User: What surface of this MaoC family dehydratase from Nocardioides does the minibinder cover?

Target: MSTAGSVGPARMRDGALRIQAFEDWLLRDALGAPTSGERPHGAWTVVGSFRGMGEGLDGLFRMLGAGTDDGVMFGECRIEQVRPLEHEREYVVRCEVLGATRRTGRRVPVFDVVEYVTEIVEQSAGPDGTATEVVAVRCHASMIVPRPEAAA

Starting binder: SPEVKVKITVTDEDGNVTEADLTIKQLPDGSWAIEAETDKKSEETTAIVYDKSGKVVGANRRFPDGRSVLLLGNKPVPEEDLVNVPELERIRKR

Predicted structure:
Amino acid sequence: MSTAGSVGPARMRDGALRIQAFEDWLLRDALGAPTSGERPHGAWTVVGSFRGMGEGLDGLFRMLGAGTDDGVMFGECRIEQVRPLEHEREYVVRCEVLGATRRTGRRVPVFDVVEYVTEIVEQSAGPDGTATEVVAVRCHASMIVPRPEAAA
Amino acid sequence: SPEVKVKITVTDEDGNVTEADLTIKQLPDGSWAIEAETDKKSEETTAIVYDKSGKVVGANRRFPDGRSVLLLGNKPVPEEDLVNVPELERIRKR
């Protein structure tokens, strides 16, 4: 099986997220932050994406071509927040794996950088009664996937 | 169980920097656990467990000496901050 065919573009089934006020209170307390706020804590931009993924974290790992014991690490994440997240609002969560770039390193001889995008999406009724969508948060992120079987 | 360790810094529109050090786990029954670094100096961490519908099923704080304290049921939550939240009713001790 060629490396080029092991991880390619794939779209996860749509998921859902609703951030209840008491959930935000608990997360804030767990982080040592003030326990109340007008809006959900900023960590929900990433936490919400993971919790809301339609096929779950195990679905993401399958799309990465990785098992739970493979030493997958969270890479970099660029967060683009266009609209604030709101308590108690219904969101659609989307996740799309874009592809992989094979790299070599000192500690991990061969690994893939797998890029993926998550979106937390507002849906509302449009003027004609159809759903309209606004992407409130987009995270362009990567996972680092060791590939020890490919090392020489 | 799949898990992801996350360190994030988020700057909101007001310029406030939010920093979070988290581990996000998906449990075999589809429920979720979030483990957070609560206080770097004391090395306290907090775990929150949600069922697959998003309802909180428990929360505890862990100390470096190995003790755990149940936050829901052992720590008073100010009732005026509870906006009629049914999920917390089943956790309250009676």

Advisor: Its beta strands cover a largely hydrophobic stretch of target helices, including Leu26, Ala30, Leu31, Val47, Phe50 and Leu57, plus Phe74 on a strand. All structures and binding outcomes here are predictions, with no affinity measurements behind them. Mutated residues belong to the binder, and the partners they touch belong to the target. Each variant is compared with the working design, the best so far.

User: Is the I24L, L72D, V77A variant worth synthesizing if my goal is tighter predicted binding?

Advisor: Ile24 packs against Val47 and Phe50, Leu72 against Leu26, and Val77 has no steady partner. The variant is predicted to bind worse, so no. Leu24 keeps its partners, but Asp72 lets go of Leu26, plausibly because a carboxylate suits a nonpolar neighbour poorly.

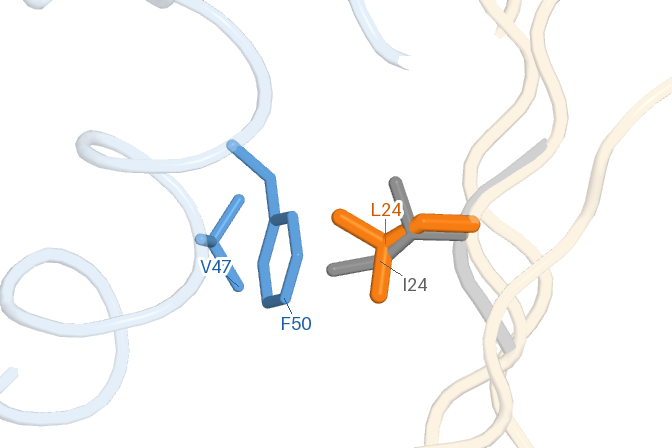
I24L beside Val47 and Phe50, with the old side chain gray, the new one orange and target residues blue. Here and below, any dashes link polar atoms that lie close in one sampled model; the description keeps to bonds found in a majority of the models.

User: How would E13K, E37K and L88Y affect the bound state?

Advisor: Glu37 grazes Ala30 and Leu31, while Glu13 and Leu88 have no lasting contacts. The bound state is predicted to be destabilised. Tyr88 reaches Trp25 and Leu26, but the binder's second strand loses Leu31 and Val47, which may outweigh that gain.

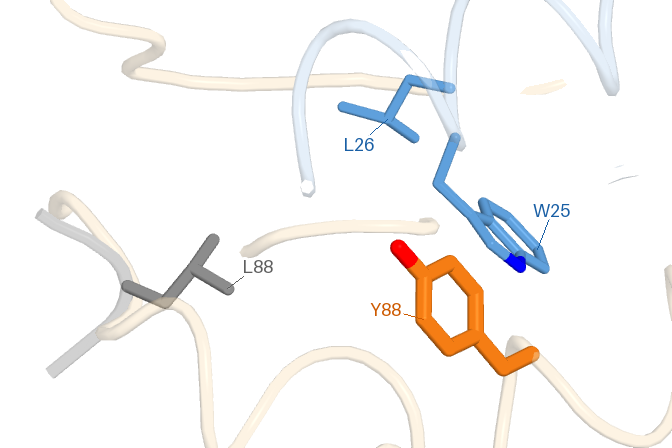
L88Y with target Trp25 and Leu26.

User: Are Q26M, W32M and G54N expected to reduce binding?

Advisor: Gln26 hydrogen-bonds to the backbone of Leu57 and Asp58, Trp32 rests on Phe50 and Arg51, and Gly54 brushes Gln20, Glu23 and Arg51. Yes, predicted binding drops. Methionine cannot reproduce glutamine's hydrogen bonds, and Met32 misses Phe50. Asn54's new bond to the Arg51 backbone apparently fails to compensate.

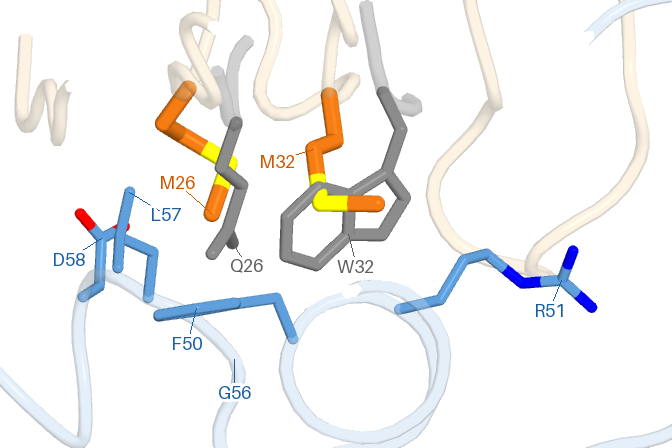
Q26M and W32M near target Phe50, Arg51, Leu57 and Asp58.

User: What is the effect of K5F, I24L and A36F?

Advisor: Lys5 skims Phe74, Ile24 meets Val47 and Phe50, and Ala36 sits on Ala30 and Leu31. The predicted effect is negative. Phe36 adds Leu27 and Val47, but the binder shifts and its Pro2 leaves Leu57, Asp58 and Phe61. The bulky ring may lever the sheet out of place.

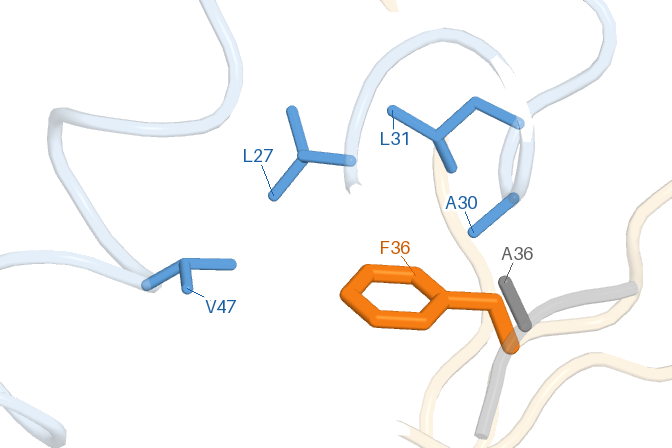
A36F among target Leu27, Ala30, Leu31 and Val47.

User: Would swapping in T18R, E37Y and E87N be an upgrade?

Advisor: Thr18 lightly touches His41, Glu37 grazes Ala30 and Leu31, and Glu87 has no partner. No, it is a predicted downgrade. Arg18 hydrogen-bonds to the Leu31 backbone, while binder Val56 trades Leu26 for Glu23. These contacts offer no clear explanation.

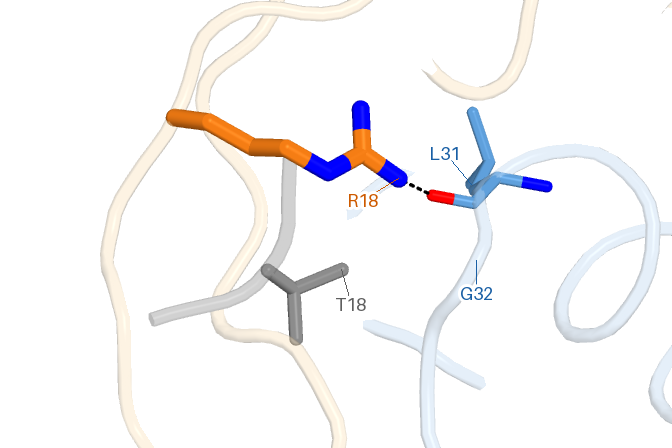
T18R near target Leu31 and Gly32.

User: How does E3F, V6D, T38Y stack up against the working design?

Advisor: Glu3 brushes Leu57 and Phe61, Val6 packs on Phe74, and Thr38 hydrogen-bonds to the Ala30 backbone. The variant is predicted to fall far behind. Asp6 loses Phe74, Tyr38 exchanges the hydrogen bond for packing on Asp29, and the pose moves. Charge beside an aromatic patch is one likely cost.

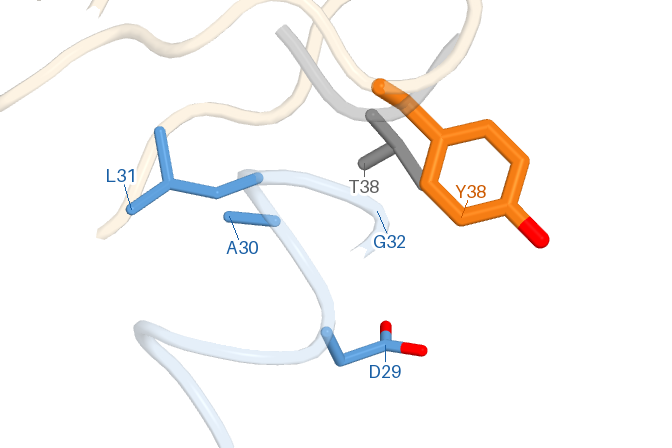
T38Y beside target Asp29, Ala30 and Leu31.

User: Is L71F, E87I, L88Y worth making?

Advisor: Leu71 just reaches Asp29, and the other two have no steady partners. No, the variant is predicted to bind much worse. None of the new side chains engages the target, and contacts with Leu31 and Val47 disappear elsewhere. The effect looks indirect, and its source is unclear.

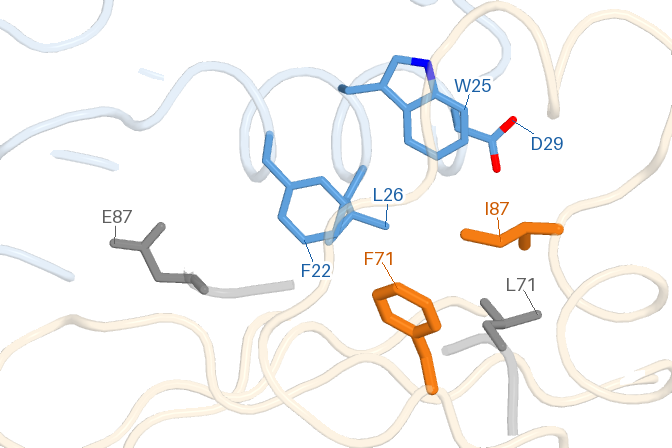
L71F and E87I with target Phe22, Trp25, Leu26 and Asp29.

User: What do I24R, V77L and L88I do to the bound state?

Advisor: Of these, only Ile24 has steady partners, Val47 and Phe50. The modelled complex is strongly destabilised. Arg24 bonds to the Phe50 backbone but leaves Val47, and binder Gln26 loses its hold on Leu57. A long, charged side chain probably fits this hydrophobic spot badly.

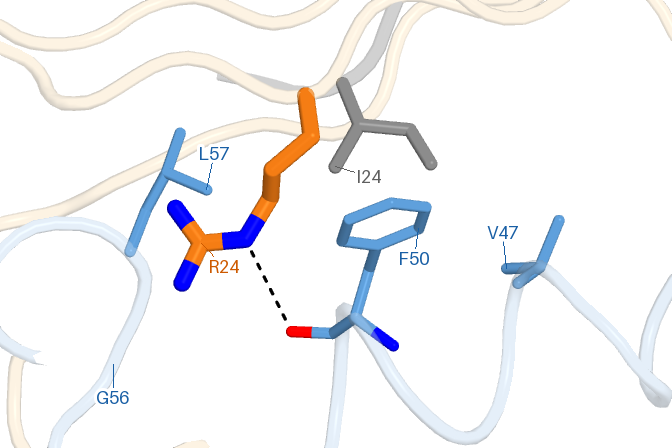
I24R near target Val47, Phe50 and Leu57.

User: Do E3I, I24G and E87M weaken predicted binding?

Advisor: Glu3 skims Leu57 and Phe61, Ile24 covers Val47 and Phe50, and Glu87 is free of the target. Yes, a large loss is predicted. Gly24 gives up both partners, and neither other mutation adds firm contact. Glycine likely leaves a gap and loosens the strand.

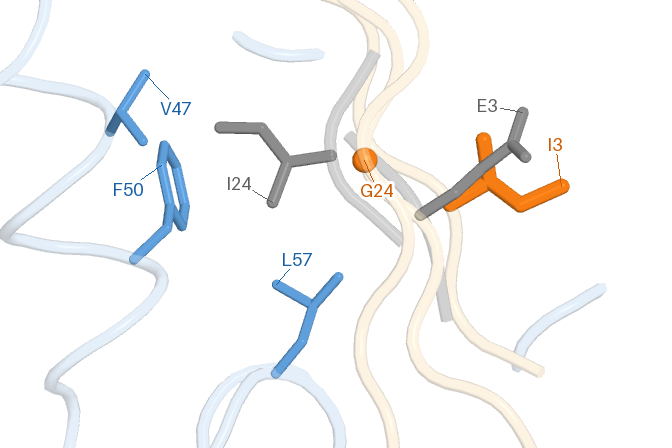
I24G and E3I with target Val47, Phe50 and Leu57.

User: What is the verdict on A47R, P76D and L88Y?

Advisor: None of the original residues holds a steady contact. The predicted effect is positive, and this becomes the working design. Tyr88 only grazes Trp25, and Arg47 and Asp76 have no firm partners. Elsewhere, binder Trp32, Ile48 and Leu72 gain Gly56, Leu27 and Phe22 respectively, suggesting better seating. L88Y also appeared in losing variants, so it cannot claim the credit alone.

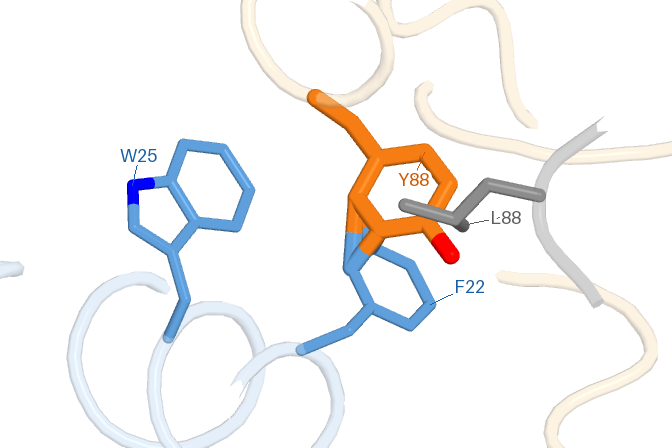
L88Y near target Phe22 and Trp25.

User: Would adding E3W, V10F and A20W be an upgrade?

Advisor: Glu3 brushes Leu57 and Phe61, Val10 packs on Gly42, and Ala20 on Leu31. No, the prediction is a downgrade. Trp20 adds His41, but Phe10 loses Gly42 and Trp3 remains peripheral. This edge may lack room for so much bulk.

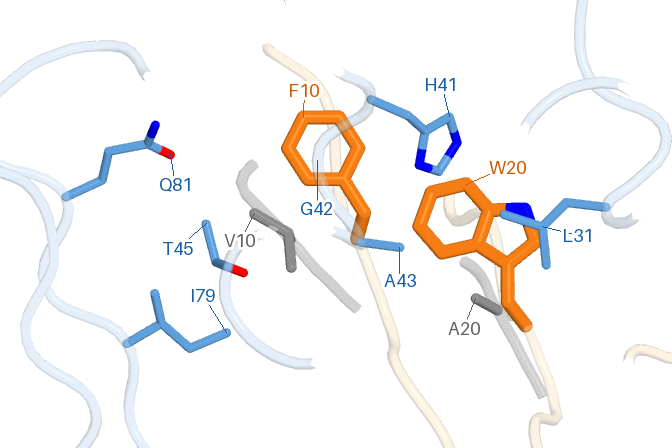
A20W and V10F around target Leu31, His41 and Gly42.

User: Where does P2I, V4M, I24K stand against the working design?

Advisor: Pro2 lies on Leu57, Asp58, Phe61 and Thr68, Val4 on Phe50, Leu57, Phe74 and Met143, and Ile24 on Val47 and Phe50. The variant is predicted to trail far behind. No reliable pose emerges, so the new contacts are unknown. Lysine's charge in a hydrophobic site is a suspect, though all three mutations fall in the same region.

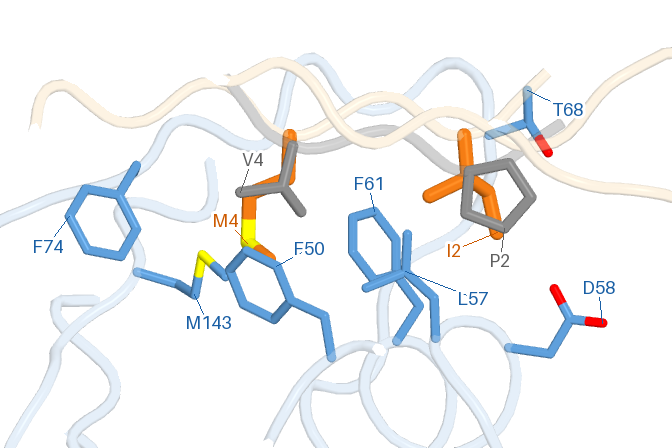
V4M and P2I near target Phe50, Leu57, Phe61 and Phe74.

User: Is V4L, L22P, I24M worth synthesizing?

Advisor: Val4 sits in the patch around Phe50 and Phe74, Leu22 touches Leu31, and Ile24 meets Val47 and Phe50. No, weaker binding is expected. Leu4 and Met24 retain their partners, with Leu4 adding Met73, but Pro22 loses Leu31. Proline lacks a backbone NH and may disrupt the strand.

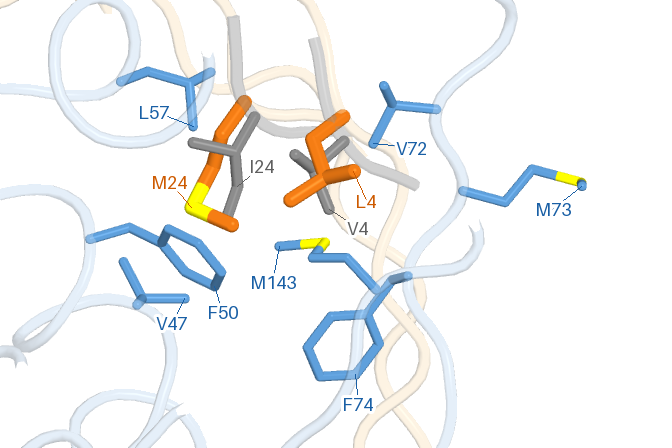
V4L and I24M with target Val47, Phe50, Met73 and Phe74.

User: How would you characterise the impact of A33Q, L82I and I91Y on the bound state?

Advisor: Ile91 packs on Trp25, while Ala33 and Leu82 have no steady partners. The bound state is predicted to be greatly stabilised, and all three carry forward into the working design. Tyr91 spans Ala21, Trp25, Thr35 and Ser36, Ile82 reaches Phe22, and Gln33 stays off the target. The pose shifts, with binder Thr18 now hydrogen-bonding to His41 and Ile34 taking over Val47. Broader coverage around Phe22 and Trp25 is a plausible reason.

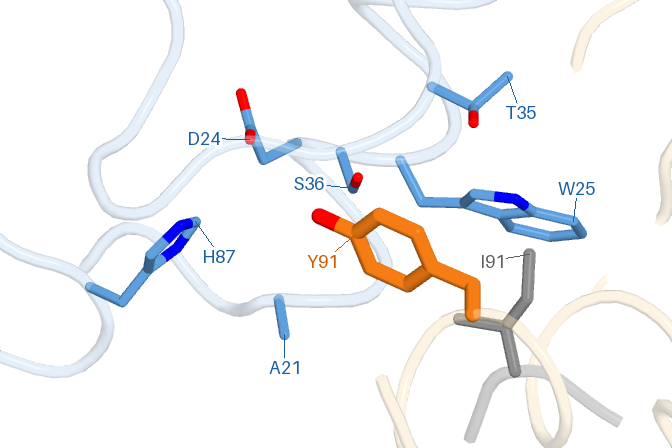
I91Y among target Ala21, Trp25, Thr35 and Ser36.

User: Are P2I, R62M and G73A expected to reduce binding?

Advisor: Pro2 rests on Leu57, Asp58 and Phe61, Arg62 forms a salt bridge with Asp29, and Gly73's backbone hydrogen-bonds to Arg51. Yes, predicted binding falls sharply. Ile2 keeps its partners and adds Thr68, but both polar links vanish and the binder moves. Those links probably help fix its position.

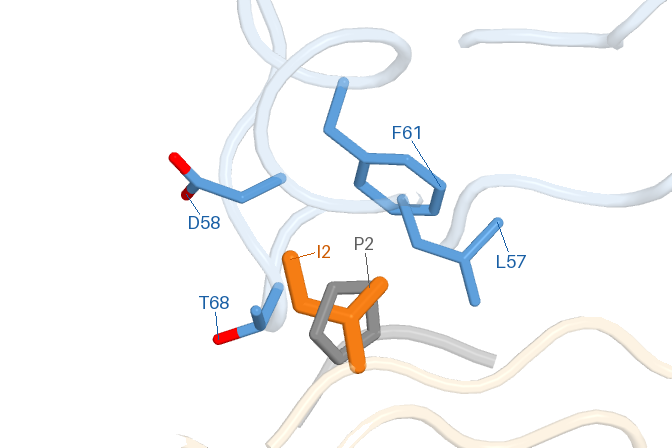
P2I with target Leu57, Asp58, Phe61 and Thr68.

User: What about P2L, V6M and Y91V?

Advisor: Pro2 contacts Leu57, Asp58 and Phe61, Val6 contacts Phe74, and Tyr91 covers Ala21, Trp25, Thr35 and Ser36. The predicted effect is neutral, so the working design stays. Leu2 adds Gly67 and Thr68, Met6 adds Val46 and Phe50, and Val91 keeps only Trp25 and Ser36. The gains may offset the loss, or tyrosine may be dispensable.

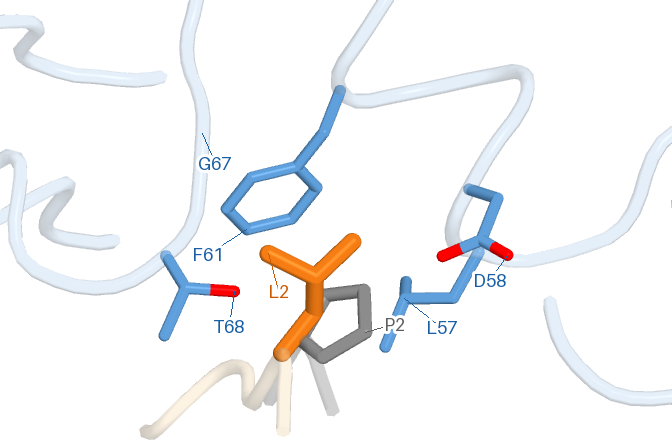
P2L beside target Leu57, Phe61, Gly67 and Thr68.

User: Suppose someone swapped in K5R, G73Y and R94K. Is that an upgrade?

Advisor: Lys5 skims Phe74, Gly73 bonds to Arg51, and Arg94 has no partner. No, it is a modelled downgrade. The Arg51 bond is lost, the pose shifts, and binder Val4 leaves Leu57 and Phe74. Alanine at 73 also lost that bond, suggesting this loop needs glycine's backbone freedom.

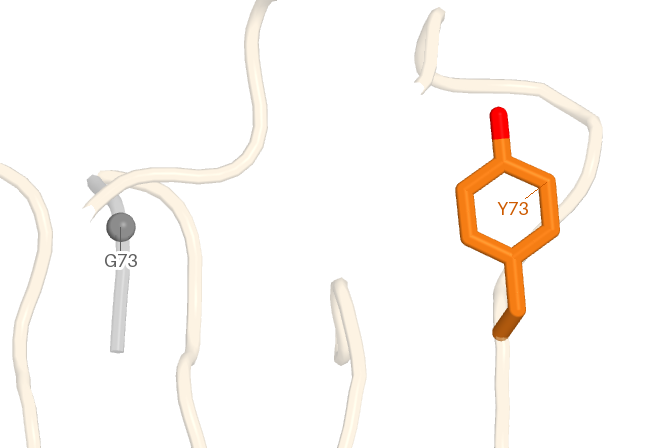
G73Y, with no target residue close enough to be drawn.

User: Which design comes out best, and what does this target want?

Advisor: The best carries A33Q, A47R, P76D, L82I, L88Y and I91Y. It is predicted to bind far better than the start, with a confidently modelled interface.

Final binder: SPEVKVKITVTDEDGNVTEADLTIKQLPDGSWQIEAETDKKSEETTRIVYDKSGKVVGANRRFPDGRSVLLLGNKDVPEEDIVNVPEYERYRKR

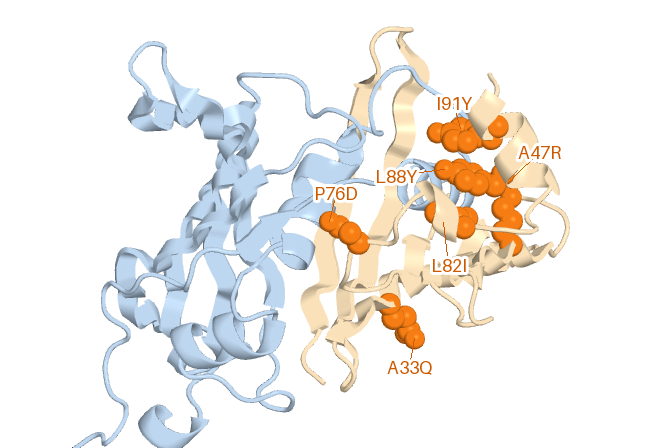
The final complex, with the target pale blue, the binder pale orange and side chains that differ from the start as orange spheres.

The predictions favor hydrophobic cover at both ends of the site. Binder Pro2, Val4, Val6, Ile24 and Trp32 cover the target's Phe50, Leu57 and Phe74 region, with larger aliphatic residues apparently tolerated at 2 and 6. Binder Ile82, Tyr88 and Tyr91 cover target Phe22 and Trp25. Between them, small Ala36 and nonpolar Leu70 lie against target Ala30.

They also favor well-placed polar links. In the final pose, binder Arg47 and Arg62 pair with target Asp29, and binder Asp76 with target Arg18. Binder Thr18, Gln26 and Gly73 hydrogen-bond to target His41, Leu57 and Arg51 respectively.

They disfavor charge at binder positions 6, 24 and 72, glycine at 24, proline at 22, bulky rings at 10, 36 and 38, and replacing Gly73. Because the mutations come in groups, each single-position preference remains an inference.